Engineer: The target is a CAT RNA binding domain-containing protein from Bacilli: MQVIKRINNNVAVCLDQNHDELVAFGKGIGYPKTPYELTDLSKIKLTFYRIDSRNFKLIKEIPENVLELSADIIQQAQTILSQDLNQNILFSLADHINFAIERSKKGYELIIHFRMIFVRFIPKSAKLAK
The starting design is an 82-residue minibinder: SEELIEKLKAIIEMLVEWIMSGLYTDDLFDVDDNDDKDDKKKKKKKKDDDDDDDKKRRKVAIVILKILISFLFKILRIVLSS

In silico complex, binder last:
Amino acid sequence: MQVIKRINNNVAVCLDQNHDELVAFGKGIGYPKTPYELTDLSKIKLTFYRIDSRNFKLIKEIPENVLELSADIIQQAQTILSQDLNQNILFSLADHINFAIERSKKGYELIIHFRMIFVRFIPKSAKLAK
Amino acid sequence: SEELIEKLKAIIEMLVEWIMSGLYTDDLFDVDDNDDKDDKKKKKKKKDDDDDDDKKRRKVAIVILKILISFLFKILRIVLSS
């Protein structure tokens, strides 16, 4: 697997054997200077083919520790369930945790914000970037 | 401390709200376990499929919630260190 572009230390754009582009999550896979050949594929936790632009933007904007935590949670869930999950679960979870962090930095009451987070997942424009 | 307990409660409430949104609004936990062909069991399986799909979505949500709870202190540490 060829790692072609670093997103952060643990997330990178890669090419598979068929030259198909994917986003890979794996601890430390973005640390070496790109491009490089990743030979130890056991480092890869999750792969996402045809990631949409919204989720790609979230990967770039969300702190890498939140992304890594979210990836660990989803990898464990997939292992327990013995099935692949909806690609959007990871990004929705990471975005949700990151939003709670931003509220904490601004001193908002987390309880009040939980009601706004619930509205954010309803089909209106309820996502509030505060 | 009392502040720590309130933040922990708030994180738990956030996780529950995220789970509920994923189940009922965003369809995050929809199962992709079916073939597109349900002809041979359409009558009976259609009735069972609706109930079975709901059970599978809830199973996914419960598994994820249990894992989220096991990560609760890691989530709290990230929130507090930010």
Where does it sit?

Analyst: On a mostly helical, largely hydrophobic face. The binder's first helix lies by target Ser92, His96 and Ala100, its loop by Asn88 and Ile89, and its second helix runs from target Leu81 to Asn65. Structures and binding outcomes here are all predictions from a modeled interface, not measurements.

Engineer: The first mutant has W18H, K59Y and S82D. Binder Trp18 packs against target Ile89, Ser92, Leu93 and His96, hydrogen-bonding to Ser92. Lys59 touches target Leu81, and Ser82 grazes Ile101 and Lys105.

Analyst: It comes out far behind in the prediction. The binder shifts, His18 hydrogen-bonds to target His96 and meets Phe99, Tyr59 keeps Leu81, and Asp82 has no stable partner. Histidine may be too small for tryptophan's patch.

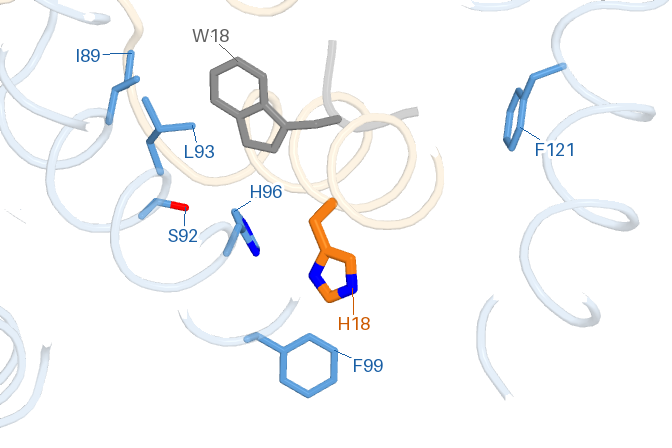
W18H by target Ser92, His96 and Phe99, with the old side chain gray, the new one orange and target residues blue. The close-ups each come from a single predicted structure, whose polar contacts are dashed; the discussion ignores those that don't recur across predictions.

Engineer: What about W18Y, V60L and I75D? In the second helix, Val60 contacts target Leu81 and Leu85, and Ile75 contacts Leu69.

Analyst: This is a much poorer predicted binder, with no reliable placement. A charge beside target Leu69 could be costly, as could losing tryptophan.

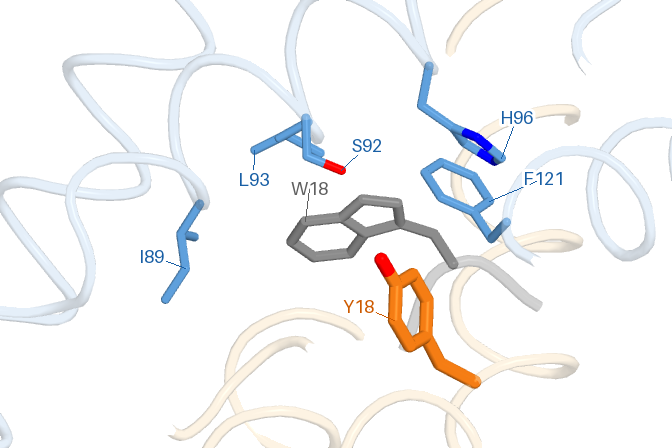
W18Y overlaid on the earlier pose, near target Ile89, Ser92, Leu93 and His96.

Engineer: And A10L, K37R and K66R? None of these positions has a lasting target contact.

Analyst: The mutant is superior by the score and becomes the best design so far. The pose adjusts, and Leu10 in the first helix packs against target Arg103 and Ser104. Neither arginine engages, so leucine's longer reach is the likeliest explanation, though it isn't isolated.

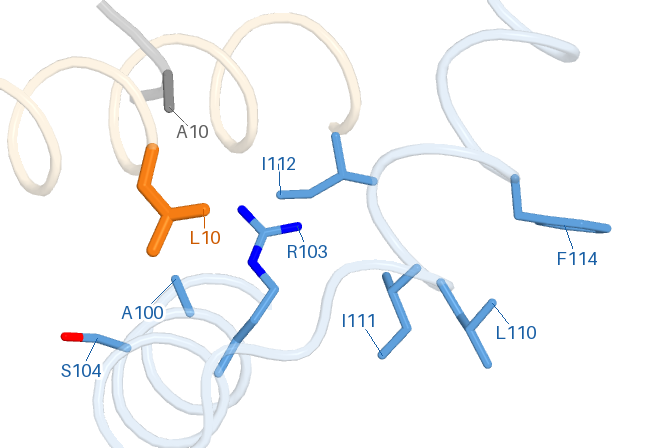
A10L near target Ala100, Arg103 and Ser104.

Engineer: On that background, take E13A, W18T and I75M. Glu13 skims target Ile112, while Trp18 and Ile75 hold their original contacts.

Analyst: These are expected to reduce affinity sharply, and the docking is uncertain. Threonine probably cannot cover the surface that tryptophan's rings do.

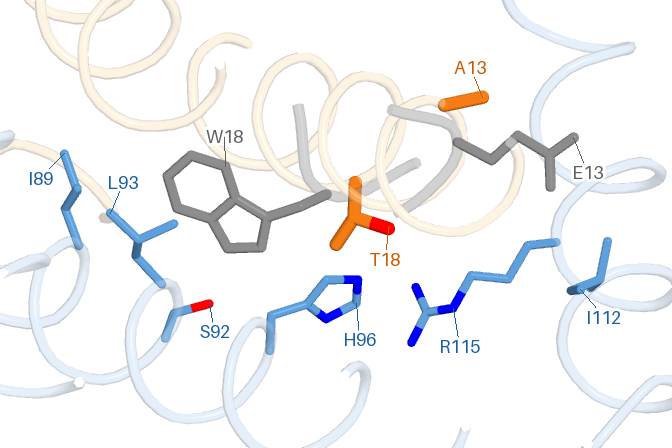
W18T and E13A overlaid on the earlier pose, near target Ser92, His96 and Ile112.

Engineer: How do L28V, F29L and S82W fare? In the loop, Leu28 rests on target Asn88, Ile89 and Ser92, and Phe29 on Ile89. Ser82 still grazes target Ile101 and Lys105.

Analyst: They are predicted to be very harmful, leaving no dependable pose. Shrinking both loop residues may uncover target Ile89, or the bulky Trp82 may fit badly.

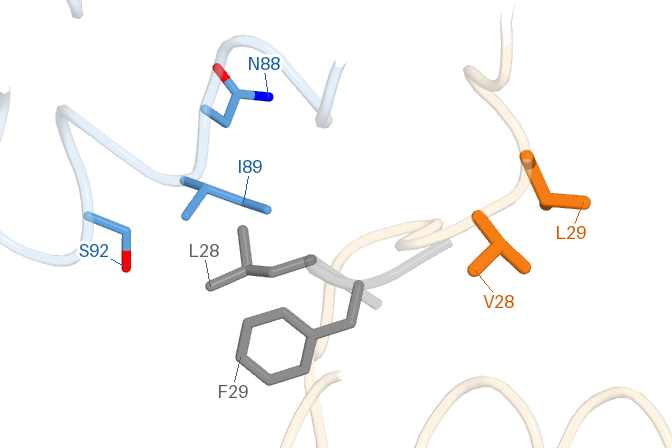
L28V and F29L overlaid on the earlier pose, by target Asn88, Ile89 and Ser92.

Engineer: Consider E17Q, D27E and I75F. Glu17 brushes target Met116, Asp27 brushes Asn86, and Ile75 sits on Leu69.

Analyst: By the score, that is markedly inferior. Gln17 skims target Ile111, Glu27 has no regular partner, and Phe75 reaches Ile73 and Ile97 as well as Leu69. These contacts don't explain the drop.

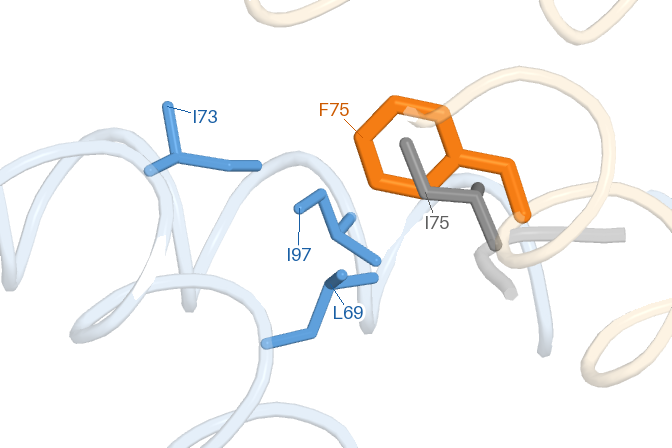
I75F among target Leu69, Ile73 and Ile97.

Engineer: What of I11V, M14S and D30A? Ile11 has no persistent contact, Met14 lies against target His96, Ile97 and Ala100, and Asp30 grazes Asn86.

Analyst: The mutant comes out behind in the prediction. In a shifted pose, Ser14 keeps target Ala100 and hydrogen-bonds to Arg103, while Val11 and Ala30 touch only lightly. Binder Trp18 loses target Ile89. The new bond probably doesn't replace methionine's nonpolar packing.

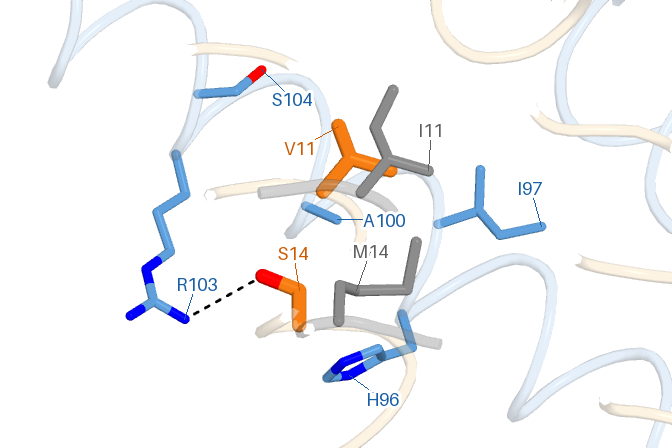
M14S and I11V near target His96, Ile97, Ala100 and Arg103.

Engineer: Now K7I, V63A and I75S. Lys7 hydrogen-bonds to target Ser104, Val63 packs against Ile80 and Leu81, and Ile75 against Leu69.

Analyst: A large loss of affinity is expected, and no pose is trustworthy. Removing a hydrogen-bond donor and trimming two hydrophobic side chains could each contribute.

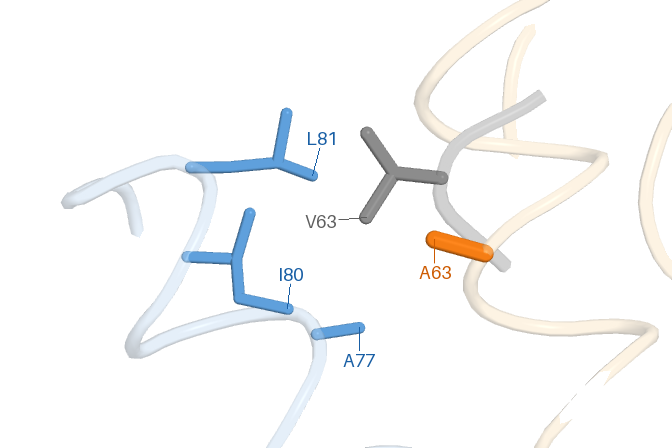
V63A overlaid on the earlier pose, beside target Ala77, Ile80 and Leu81.

Engineer: And E17D, M20V and F29L? Glu17 brushes target Met116, Met20 has no settled contact, and Phe29 leans on Ile89.

Analyst: That makes a far poorer predicted binder. Leu29 retains target Ile89, Asp17 and Val20 hold nothing, and binder Ile78 loses target Leu69 as contacts appear elsewhere. The cause is unclear, although both mutants carrying F29L fall heavily.

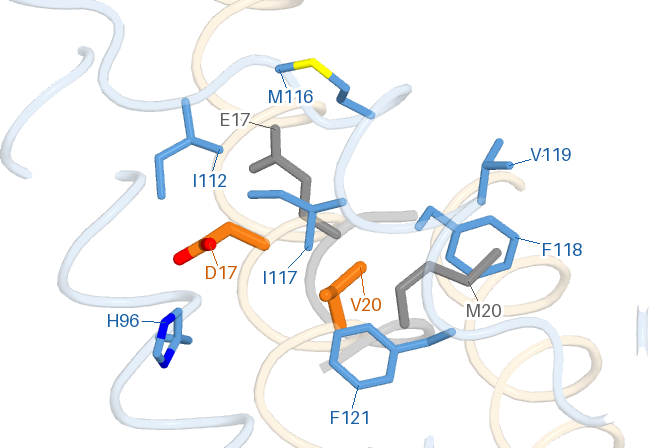
E17D and M20V near target His96, Met116 and Phe121.

Engineer: What happens with Y24F, T25V and I78A? Tyr24 skims target Ile122, Thr25 has no stable partner, and Ile78 contacts Asn65 and Leu69.

Analyst: The prediction puts it far behind, without a credible docked structure. Alanine may leave a gap at the end of the second helix.

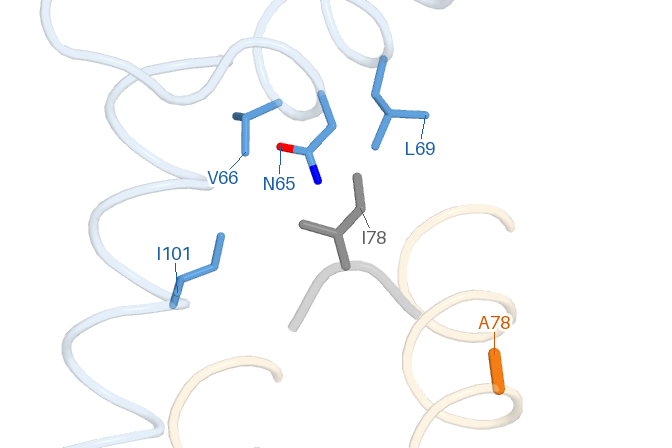
I78A overlaid on the earlier pose, near target Asn65, Val66, Leu69 and Ile101.

Engineer: Take M20R, Y24L and I67V. Met20 and Tyr24 make little or no contact, while Ile67 nestles among target Ile73, Gln76, Ala77 and Ile80.

Analyst: The set is predicted to be harmful. Arg20 and Leu24 find no lasting partners, and Val67 loses target Ile80, suggesting that isoleucine's extra carbon is useful there.

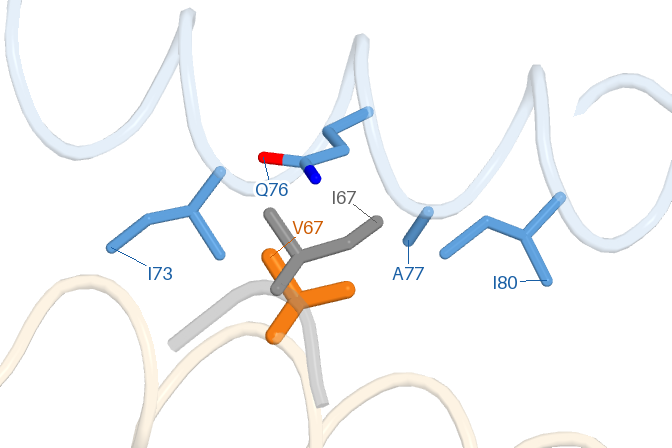
I67V beside target Ile73, Gln76, Ala77 and Ile80.

Engineer: How about L10I, E13F and L68F? Leu10 meets target Arg103 and Ser104, Glu13 skims Ile112, and Leu68 contacts Ile73 and Leu93.

Analyst: It is greatly inferior by the score. The binder moves, Ile10 keeps only target Ser104, Phe13 is unengaged, and Phe68 trades both partners for Ile97. Leucine's shape may suit these sites better.

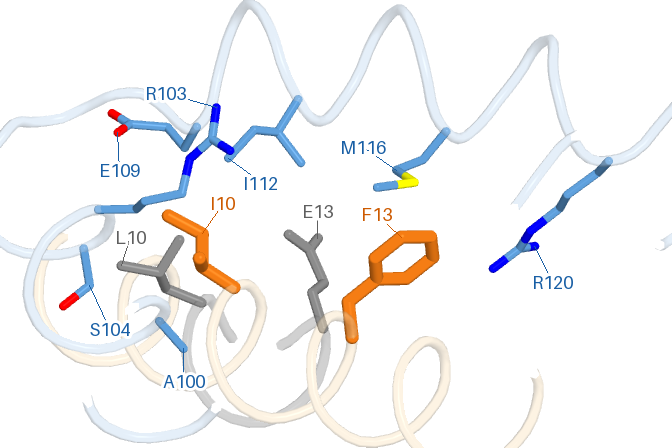
L10I and E13F near target Arg103, Ser104 and Ile112.

Engineer: Then K7R, E13Y and F71Y? Lys7 bonds to target Ser104, Glu13 skims Ile112, and Phe71 lies across Leu69, Asp72, Ile73 and Gln76.

Analyst: These are expected to enhance affinity, giving a new best design so far. The pose shifts. Arg7 hydrogen-bonds to target Ser104 and the Ile101 backbone, and packs against Lys105 and Tyr108. Tyr71 keeps the ring's contacts and adds a hydrogen bond to target Gln76, while Tyr13 has no stable partner. Adding polar bonds while retaining bulk plausibly helps, though the credit can't be divided.

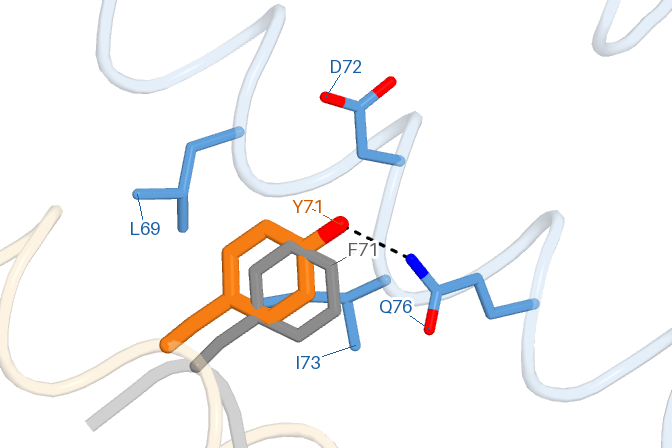
F71Y against target Leu69, Asp72, Ile73 and Gln76.

Engineer: From there, Y71N, I78V and S82N? Tyr71 has those contacts, Ile78 now meets target Asn65, Val66 and Ile101, and Ser82 is unengaged.

Analyst: This is a poorer predicted binder. Asn71 only grazes target Gln76, and Val78 swaps Ile101 for Leu69. Asn82 gains hydrogen bonds to target Asn65 and Lys105, which apparently don't make up for the lost ring.

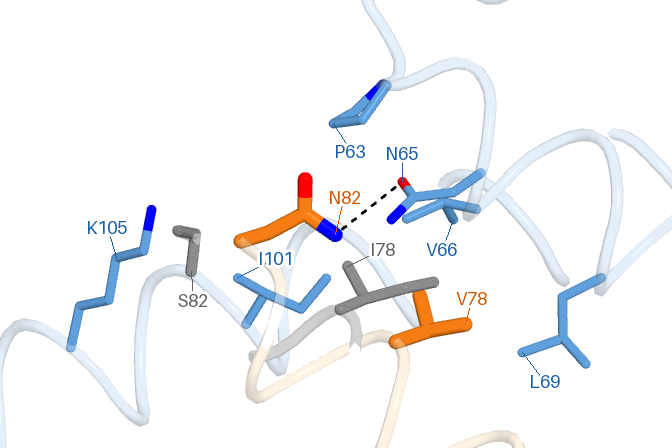
I78V and S82N near target Asn65, Leu69, Ile101 and Lys105.

Engineer: And L10F, V60S and S82Y? Leu10 now touches target Ser104 and Gly107, Val60 covers Leu81 and Leu85, and Ser82 is unengaged.

Analyst: The mutant falls far behind in the prediction. Phe10 spreads toward target Leu110 and Phe114, and Tyr82 bonds to Asn65. However, Ser60 hardly reaches its leucines, and binder Arg7 loses its bond to the target backbone and much of its packing. Those losses may outweigh the gains.

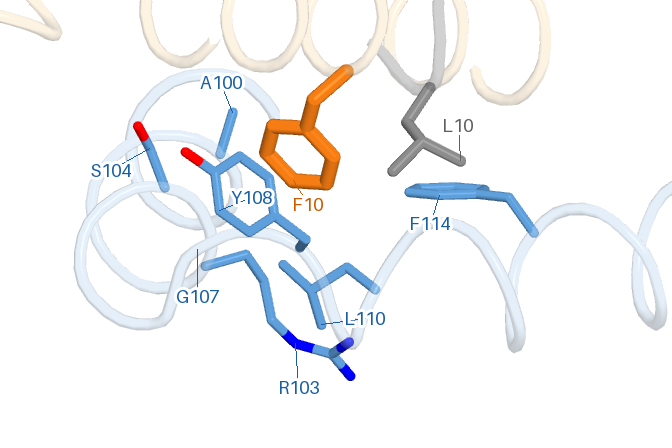
L10F near target Arg103, Ser104, Leu110 and Phe114.

Engineer: What about I11Y, W18T and V60H? Ile11 now packs against target Ala100, Ile101 and Ser104, Trp18 against Ser92, Leu93 and His96, and Val60 against Leu81 and Leu85.

Analyst: They are predicted to be severely harmful, with no convincing placement. Rings may crowd positions 11 and 60, and every mutant lacking Trp18 fares badly, though always alongside other mutations.

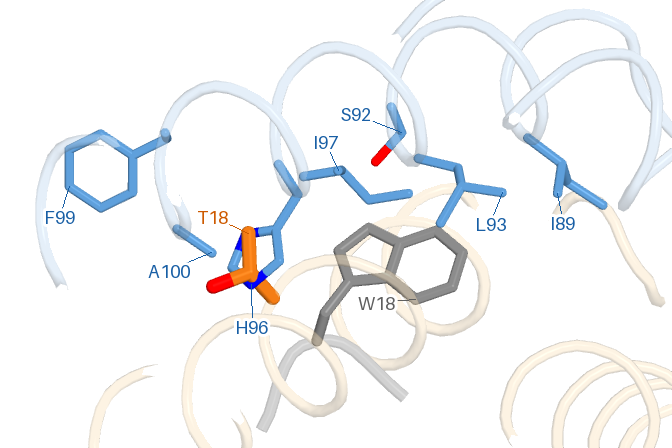
W18T overlaid on the earlier pose, near target Ser92, Leu93 and His96.

Engineer: Which design is best overall, and what does this target want?

Analyst: The one with K7R, A10L, E13Y, K37R, K66R and F71Y, a far better predicted binder than the start, with a confidently modeled interface: SEELIERLKLIIYMLVEWIMSGLYTDDLFDVDDNDDRDDKKKKKKKKDDDDDDDKKRRKVAIVILRILISYLFKILRIVLSS

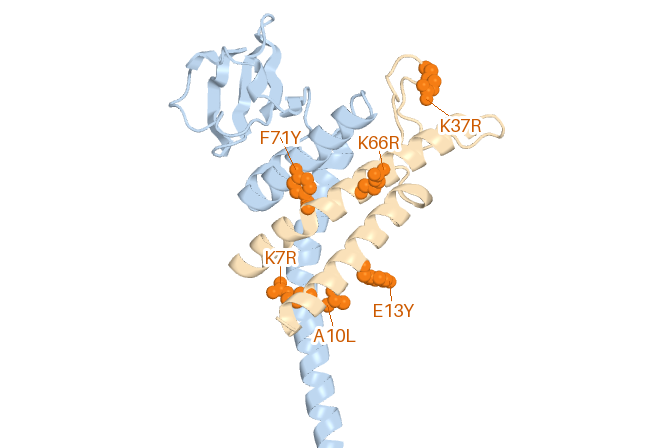
The final complex, with the target pale blue, the binder pale orange and side chains that differ from the start as orange spheres.

Analyst: In the binder's first helix, the predictions favor Arg7 and Leu10 near target Ser104, nonpolar Ile11 and Met14 over Ala100, and a large Trp18 across Ser92, Leu93 and His96. In the loop, they favor Leu28 and Phe29 on target Ile89.

The second helix does best with aliphatic side chains: Val60 and Val63 by target Leu81, Ile67 and Leu68 by Ile73, Ile75 on Leu69, and Ile78 by Val66. Binder Tyr71 supplies both a ring and a hydrogen bond to target Gln76.

Since the mutations come in groups, each preference is an inference. The predictions argue against shrinking these side chains, exchanging their packing for small polar groups, or putting rings at binder positions 10, 68 and 75 merely to add bulk.